Q: The target is a galectin from Neoheterodontei: MGTHRQRLYHSSTVLTHPTPTTMVKVIESPEVPFVHFMDTDWIQRIYIKGKAPAGGSRFTVYLQRGSESEPDEVAFVFDARFNFGECHKKIVTNHKREGNWGSEEDGDCPFPFEEEQDFKIKIVVEDDSFKVYVNGEKLLEYEQKLSMKTINCIRIENDVVLDQVKLK

The starting design is a 66-residue minibinder: PRYREMSPAARAAVRLRYRLLRMYRANKRQGGSPAIQRALLRMILYLRRRNPDDFDFDWDDDLLEQ

Modelled complex:
């Protein structure tokens, strides 16, 4: 009856533990490309644990409307480029409005990722910005030129293996 | 302020924080000198206490639990 009260250190099989003021969704070991619809009315934090394989070019996180690979609305893209086009170990951010990409921002931070090493990314959704932390260190922030409330999907793709995605 | 809007000295300080964390994680992963690991950890914790808004303390990260 009360067998799982304590010391269930690995009770990861329980995906959510909603409370009156806090909701949590946990997806363990998802496949890539990862495509997940989310209710942005309550989400304030997005947590991503993963690893970039050796020899990869980049990996990308999109906060977008709909699940399409070519959406018309992207509130935030976070592109970690190890070696892609002219970028070498650069973080590139942008948004997309009505099918039109904004101006890319690159080099607004040191590059925090290492090949074959576990990482933790936290995206904090604030009223007018996205703040990104990697491995506990603040990395960058991006102004919400398109509100988080206009999107309903997170997509993660390219050269990355995911251990966990948590929405809180 | 944003990284690109920082002075050269402020950007260098940010890069130092990243370098220290990278060194600590590499040393711990490789089973490096305990004295070096303790020194790196002390420097990281010192910088985090002085700049709490620059760090994430609410994620279960046991990297610094040593």
């Amino acid at each position: 009856m009360g067998t799982h009260r304590q010391r269930l250190y690995h009770s990861s099989t329980v995906l959510t533990h909603p409370t009156p003021t806090t909701m949590v969704k946990v997806i363990e070991s998802p496949e890539v490309p990862f495509v997940h619809f989310m209710d942005t009315d309550w989400i304030q934090r997005i947590y991503i644990k993963g690893k970039a394989p050796a020899g990869g070019s980049r990996f990308t996180v999109y906060l977008q409307r709909g699940s399409e690979s070519e959406p018309d609305e992207v509130a935030f893209v976070f592109d970690a480029r190890f070696n892609f086009g002219e970028c070498h170990k650069k973080i590139v951010t942008n948004h997309k409005r009505e099918g039109n990409w904004g101006s890319e921002e690159d080099g607004d931070c040191p590059f925090p990722f290492e090949e074959e090493q576990d990482f933790k990314i936290k995206i904090v959704v604030e009223d007018d910005s996205f703040k990104v932390y990697v491995n506990g260190e603040k990395l960058l922030e991006y102004e919400q030129k398109l509100s988080m409330k206009t999107i309903n999907c997170i997509r993660i793709e390219n050269d990355v293996v995911l251990d966990q995605v948590k929405l809180k | 302020p944003r990284y690109r809007e920082m002075s050269p000295a402020a950007r260098a300080a940010v890069r130092l924080r990243y370098r220290l964390l990278r060194m600590y994680r590499a040393n711990k992963r490789q089973g490096g000198s305990p004295a070096i690991q303790r020194a790196l950890l002390r420097m990281i914790l010192y910088l985090r206490r002085r700049n709490p808004d620059d760090f994430d303390f609410d994620w279960d990260d046991d990297l610094l639990e040593q």

How does it sit?

A: The binder's opening loop lies against target E105 to P110. Helix 1 runs past target P110, P112, N135 and Q117, and both helices offer arginines to target E137. The acidic tail pairs its backbone with target G136 and K138, then reaches K122 and K120. All structures and binding changes here come from computation, not measurement.

Q: The first trial is R4N/R29H/F55Y. R4 forms a salt bridge with target E105, R29 hydrogen-bonds to Q117, and F55 rests on E137. Could these swaps weaken the interaction?

A: Yes, they likely weaken it. Y55 adds a hydrogen bond to target E137, but N4 lacks the salt bridge and H29 finds no steady partner. Losing the arginines' reach may matter, though the swaps aren't separated. The starting design stays the template, the best so far, on which each trial builds.

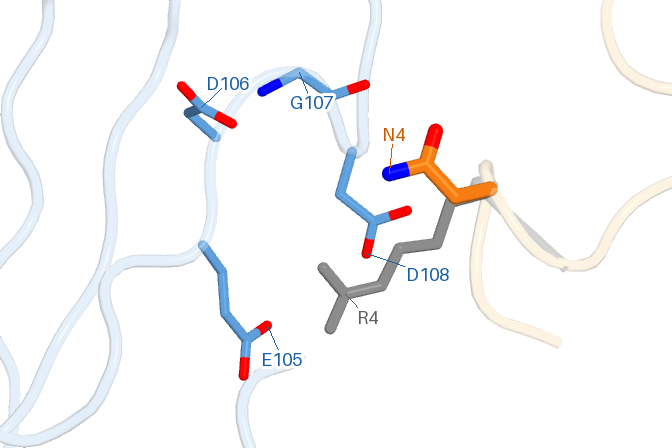
R4N beside target E105 to D108, with the old side chain gray, the new one orange and target residues blue. Here and below, any dashes link polar atoms that lie close in one sampled model; only those that persist from model to model count as bonds in the text.

Q: Next is Y3N/R29N/D53Q/W59I. Y3 lies across target D108, C109 and P110, R29 holds Q117, D53 grazes Y133 and K138, and W59 has no steady contact. Better, worse or tie?

A: Worse, by prediction. The pose shifts: N3 moves to target E141, and binder R2 loses its salt bridges to E105 and D108. N29 still bonds to Q117 and I59 settles against K120, K122 and G136. Removing the Y3 ring may unseat the opening loop.

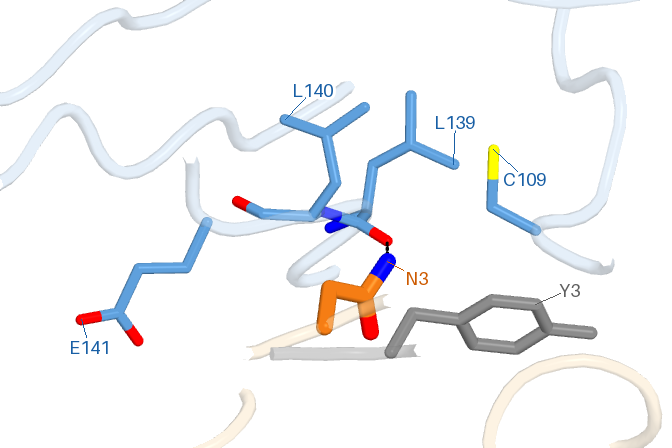
Y3N near target C109, L139, L140 and E141, with the old binder laid onto the new pose.

Q: In R2A/L21I/R25Q/D58E, R2 pairs with target E105 and D108, L21 touches N135, R25 bonds to the D118 backbone, and D58 pairs with K122. Stronger or weaker?

A: Weaker, in the model. No reliable pose emerges, so there are no new contacts to read. Stripping R2's charge from an acidic patch is one possible cause.

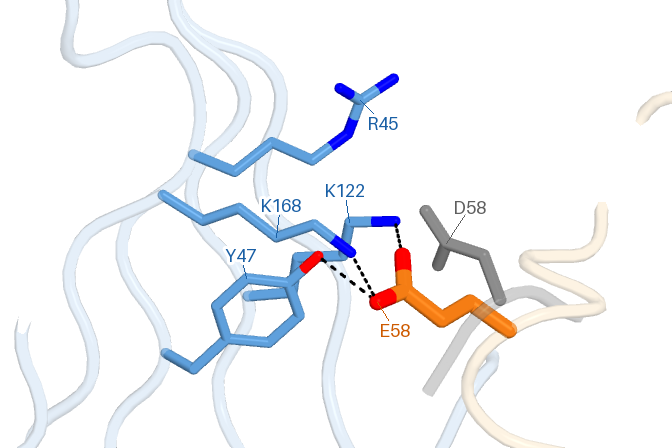
D58E with target R45, Y47, K122 and K168.

Q: Y18 sits against target P110, P112 and L139 and hydrogen-bonds to the K138 backbone. Does Y18F reduce affinity?

A: No, it raises the predicted affinity and becomes the template. F18 keeps that packing and extends it to target E137 and K138, while binder R17 now bonds to the K138 backbone. A plain ring probably suits this largely nonpolar patch, where a hydroxyl must shed water and find a well-placed partner.

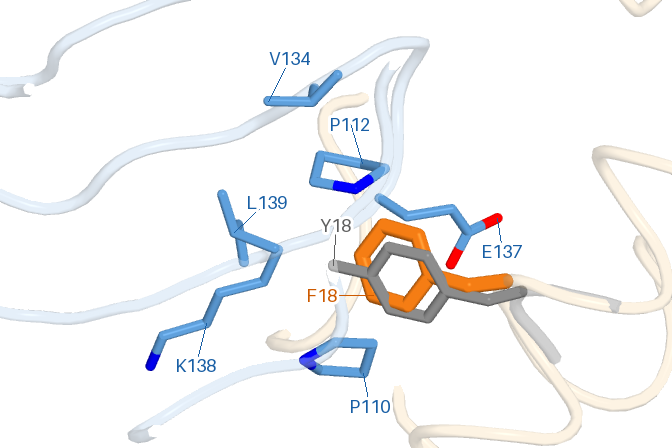
Y18F among target P110, P112, V134, E137, K138 and L139.

Q: Now D54Q/F55Y/W59L. On this template, D54 pairs backbones with target K138, F55 only brushes Y133, G136 and K138, and W59 covers Y47, K49 and K120 to K122. Keep or toss?

A: Either; modelled binding is about the same, so the template stays. L59 lets go and the tail's backbone pairing is lost, but Y55 bonds to target E137 and the tail's aspartates find target R45 and K168. Gains and losses may cancel.

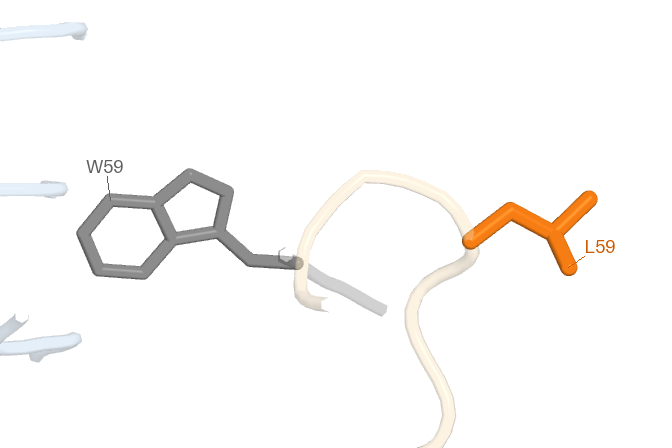
W59L, with the old binder laid onto the new pose and no target residue close enough to draw.

Q: How does F55Y alone alter the interaction, starting from that same light contact?

A: It leaves the predicted interaction essentially unaltered, and F55 stays. Y55 merely skims target Y133 and G136, so the added hydroxyl seems to have little to do.

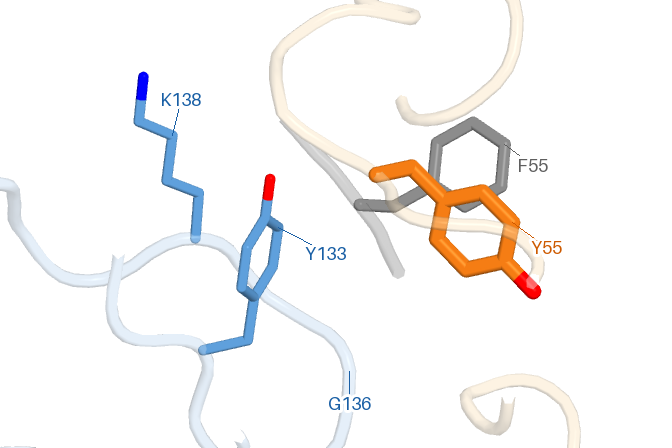
F55Y beside target Y133, G136 and K138.

Q: Consider R2N/F18K/R48K/D56W. R2 pairs with target E105 and D108, F18 fills the patch by P110 and P112, R48 pairs with E137, and D56 engages K122, Y133 and G136. Could this weaken binding?

A: Yes, it likely weakens it greatly, and the model cannot place the binder with confidence. A charged lysine in a nonpolar patch and a bulky tryptophan replacing a small aspartate are both plausible causes, but no swap can be singled out.

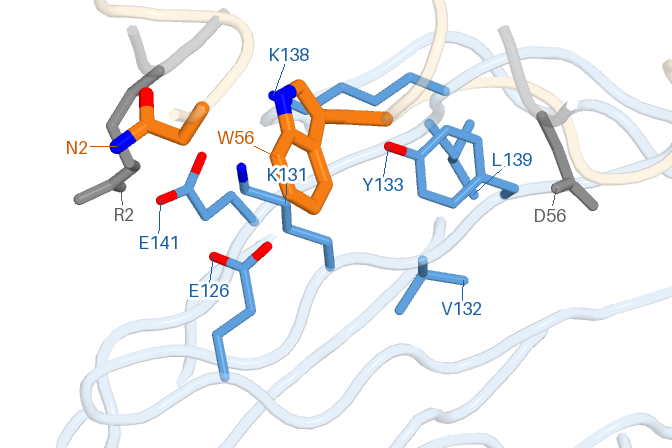
D56W and R2N, with the variant laid onto the earlier pose, near target residues including E126, Y133, K138 and E141.

Q: In R29A/F55Y/W59L, R29 holds target Q117, F55 is barely engaged, and W59 covers the strands around target Y47 and K120. Which tag fits: better, worse or tie?

A: The prediction is worse. A29 only grazes target D118 and L59 has no steady contact, though Y55 bonds to E137. F55Y/W59L tied when accompanied by D54Q, which casts suspicion on R29A.

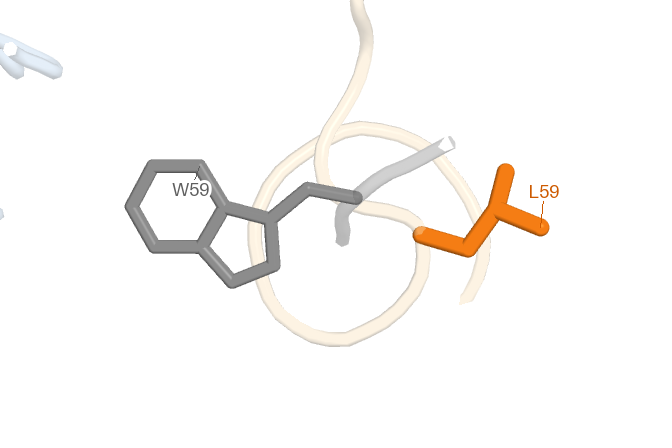
W59L, with the old binder overlaid on the new pose and no target residue near enough to show.

Q: R29N by itself changes the residue that bonds to and leans on target Q117. Stronger or weaker?

A: Weaker, as computed. N29 makes no steady contact, and binder R17 loses its bond to the target K138 backbone. Asparagine is probably too short to hold Q117 dependably, and it lacks arginine's charge near target E114.

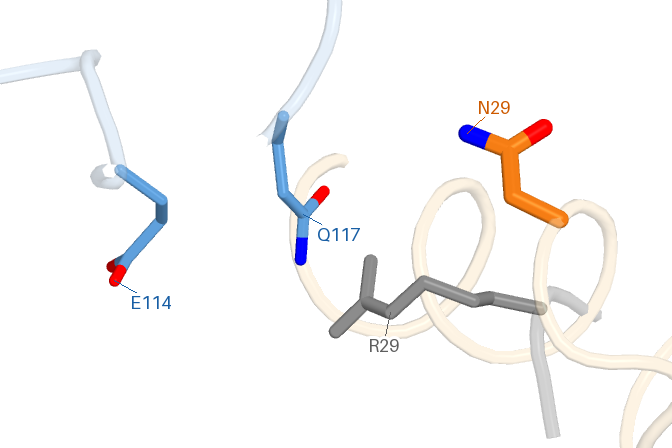
R29N with target E114 and Q117.

Q: Next comes R19E/A26R/D54Q/D56S. R19 and A26 have no steady contacts. D54 pairs backbones with target K138, and D56 does so with G136 while forming a salt bridge to K122. Does this reduce affinity?

A: No, predicted affinity rises, and all four swaps enter the template. R26 gains a salt bridge to target E114, while E19 stays clear. Q54 and S56 preserve the backbone pairing, and S56 hydrogen-bonds to K122, although the opening loop loses bonds to D108. The new charge pair is a plausible contributor, but it isn't tested alone.

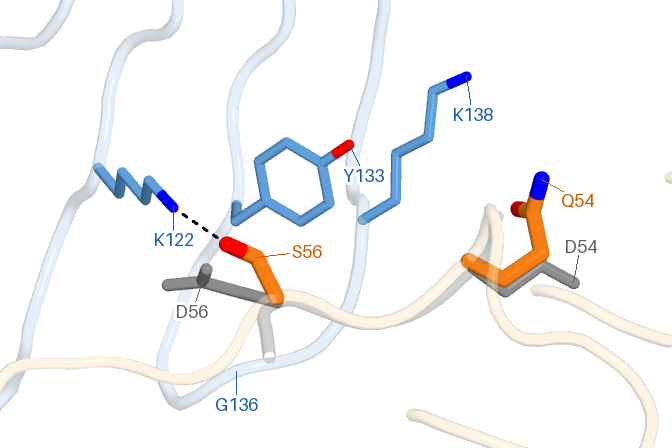
D56S and D54Q with target K122, Y133, G136 and K138.

Q: R25 hydrogen-bonds to the target D118 backbone. R25Y: keep or toss?

A: Either; expected binding hardly moves, so the template stands. Y25 lies against target Q117 and N135, apparently trading a hydrogen bond for packing of similar worth.

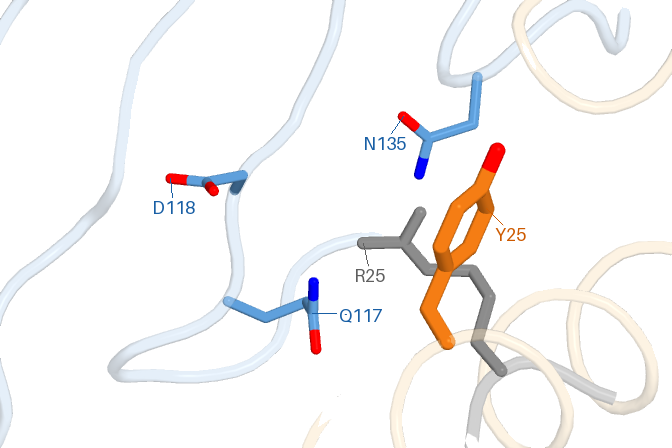
R25Y with target Q117, D118 and N135.

Q: With R29A/Q54L/F55Y, R29 holds target Q117, Q54 pairs backbones with K138, and F55 skims Y133 and G136. How does the interaction change?

A: It is diminished in the model. L54 keeps the backbone pairing and Y55 rests on target E137, but A29 scarcely reaches Q117. Shortening residue 29 again seems the likeliest cost.

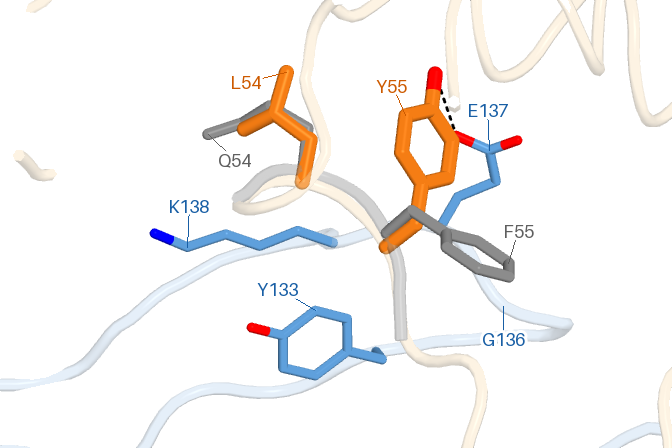
Q54L and F55Y with target Y133, G136, E137 and K138.

Q: Take R22N/D53I/Q54D/S56N. R22 touches target E114, D53 grazes Y133 and K138, Q54 pairs with K138, and S56 bonds to K122 and G136. Could these weaken binding?

A: Yes, they probably do. N22 bonds to the target P112 backbone, but I53 has no steady contact, and D54 and N56 lose the backbone pairing. A loosened tail may explain it. Earlier templates paired well with D54, so aspartate there is unlikely to be the whole cause.

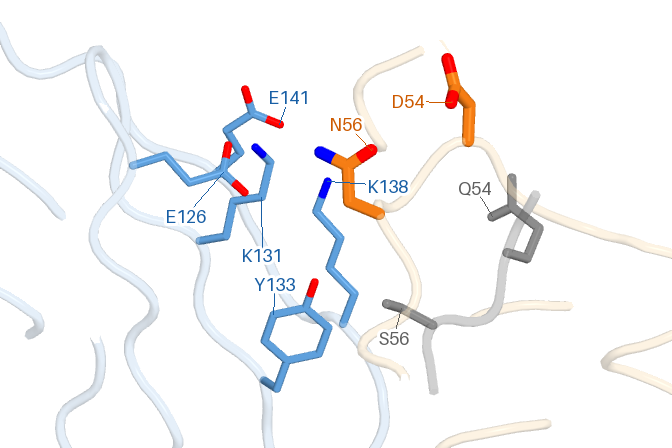
S56N and Q54D near target E126, K131, Y133, K138 and E141, with the old binder laid onto the new pose.

Q: In L21V/R25Y/W59L, L21 touches target N135, R25 bonds to the D118 backbone, and W59 rests on target Y47 and K120. Better, worse or tie?

A: Better, by prediction, and this becomes the template. V21 packs against target N135 and E137, Y25 against Q117 and N135, and L59 has no steady contact. The opening loop also regains its bonds to D108. Since R25Y alone tied, the gain presumably involves L21V, W59L or the combination; a smaller residue 21 may let the helix sit more snugly.

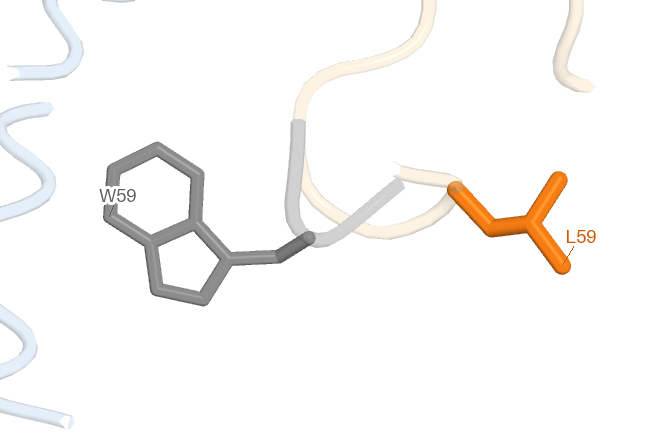
W59L, with the old binder superposed on the new pose and no target residue within drawing range.

Q: F18 packs against target P110, P112, E137, K138 and L139. With F18Y, is binding stronger or weaker?

A: Much weaker, the model predicts, so F18 stays. Y18 keeps most of the packing and hydrogen-bonds to the target K138 and L139 backbones, so the contacts alone don't explain the drop. It agrees with Y18F, however: burying a hydroxyl here may cost more than its bonds repay.

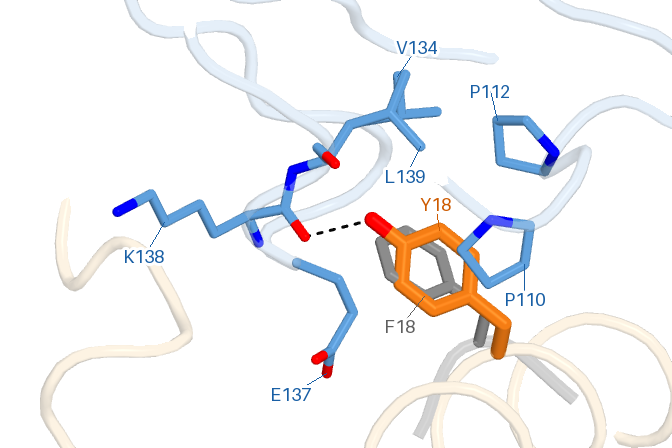
F18Y among target P110, P112, V134, E137, K138 and L139.

Q: R4 forms a salt bridge with target E105 and a backbone hydrogen bond to D108. Does R4L reduce affinity?

A: No, predicted affinity stays about level, and the template is unchanged. L4 keeps the backbone bond and packs against target G107 and D108. The salt bridge appears dispensable, perhaps because binder R2 also serves E105.

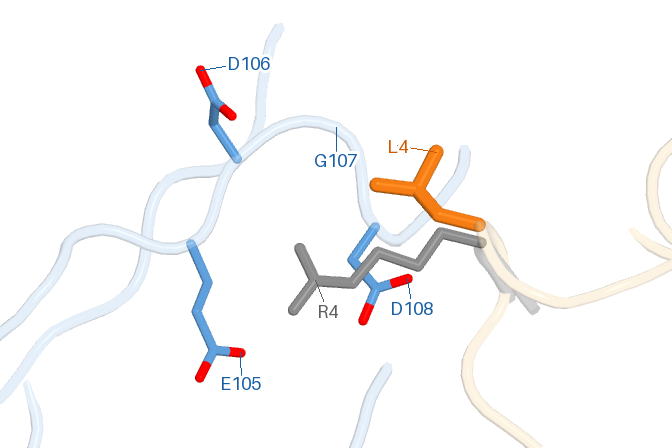
R4L beside target E105 to D108.

Q: Which design comes out best overall?

A: The one carrying Y18F/R19E/L21V/R25Y/A26R/D54Q/D56S/W59L. It has a confidently modelled interface and is predicted to bind far better than the start.

Its sequence is: PRYREMSPAARAAVRLRFELVRMYYRNKRQGGSPAIQRALLRMILYLRRRNPDQFSFDLDDDLLEQ

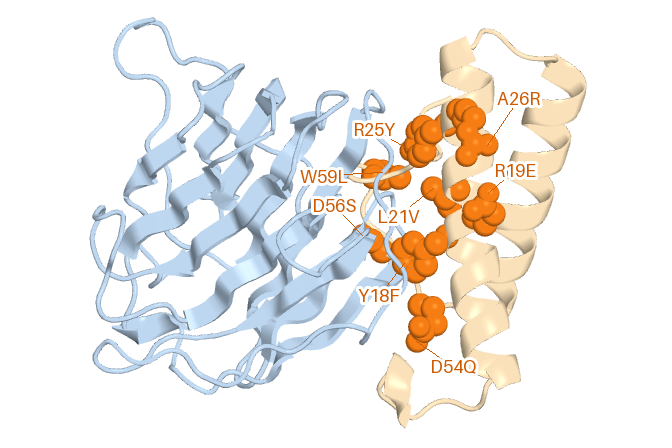
The final complex, with the target pale blue, the binder pale orange and side chains that differ from the start as orange spheres.

Q: What does this target want from a binder?

A: The predictions most clearly favor phenylalanine at binder position 18, against target P110, P112 and L139, and a long arginine at 29, reaching Q117 and E114. With evidence only from combined swaps, they favor R26 facing target E114, a compact V21 beside Y25 over N135, and R2 and Y3 on the loop around D108.

The best design also keeps R17 and R48 on target E137. Its tail pairs backbones with target K138 and G136 through Q54 and a small S56, and offers D58, D60 and E65 to the target's lysines. Binder position 4 tolerates leucine, and 55 takes either phenylalanine or tyrosine.

The predictions argue against a hydroxyl at 18 and a short side chain at 29, and more tentatively against a charge at 18, losing R2 or Y3, or disturbing the tail's pairing at 56.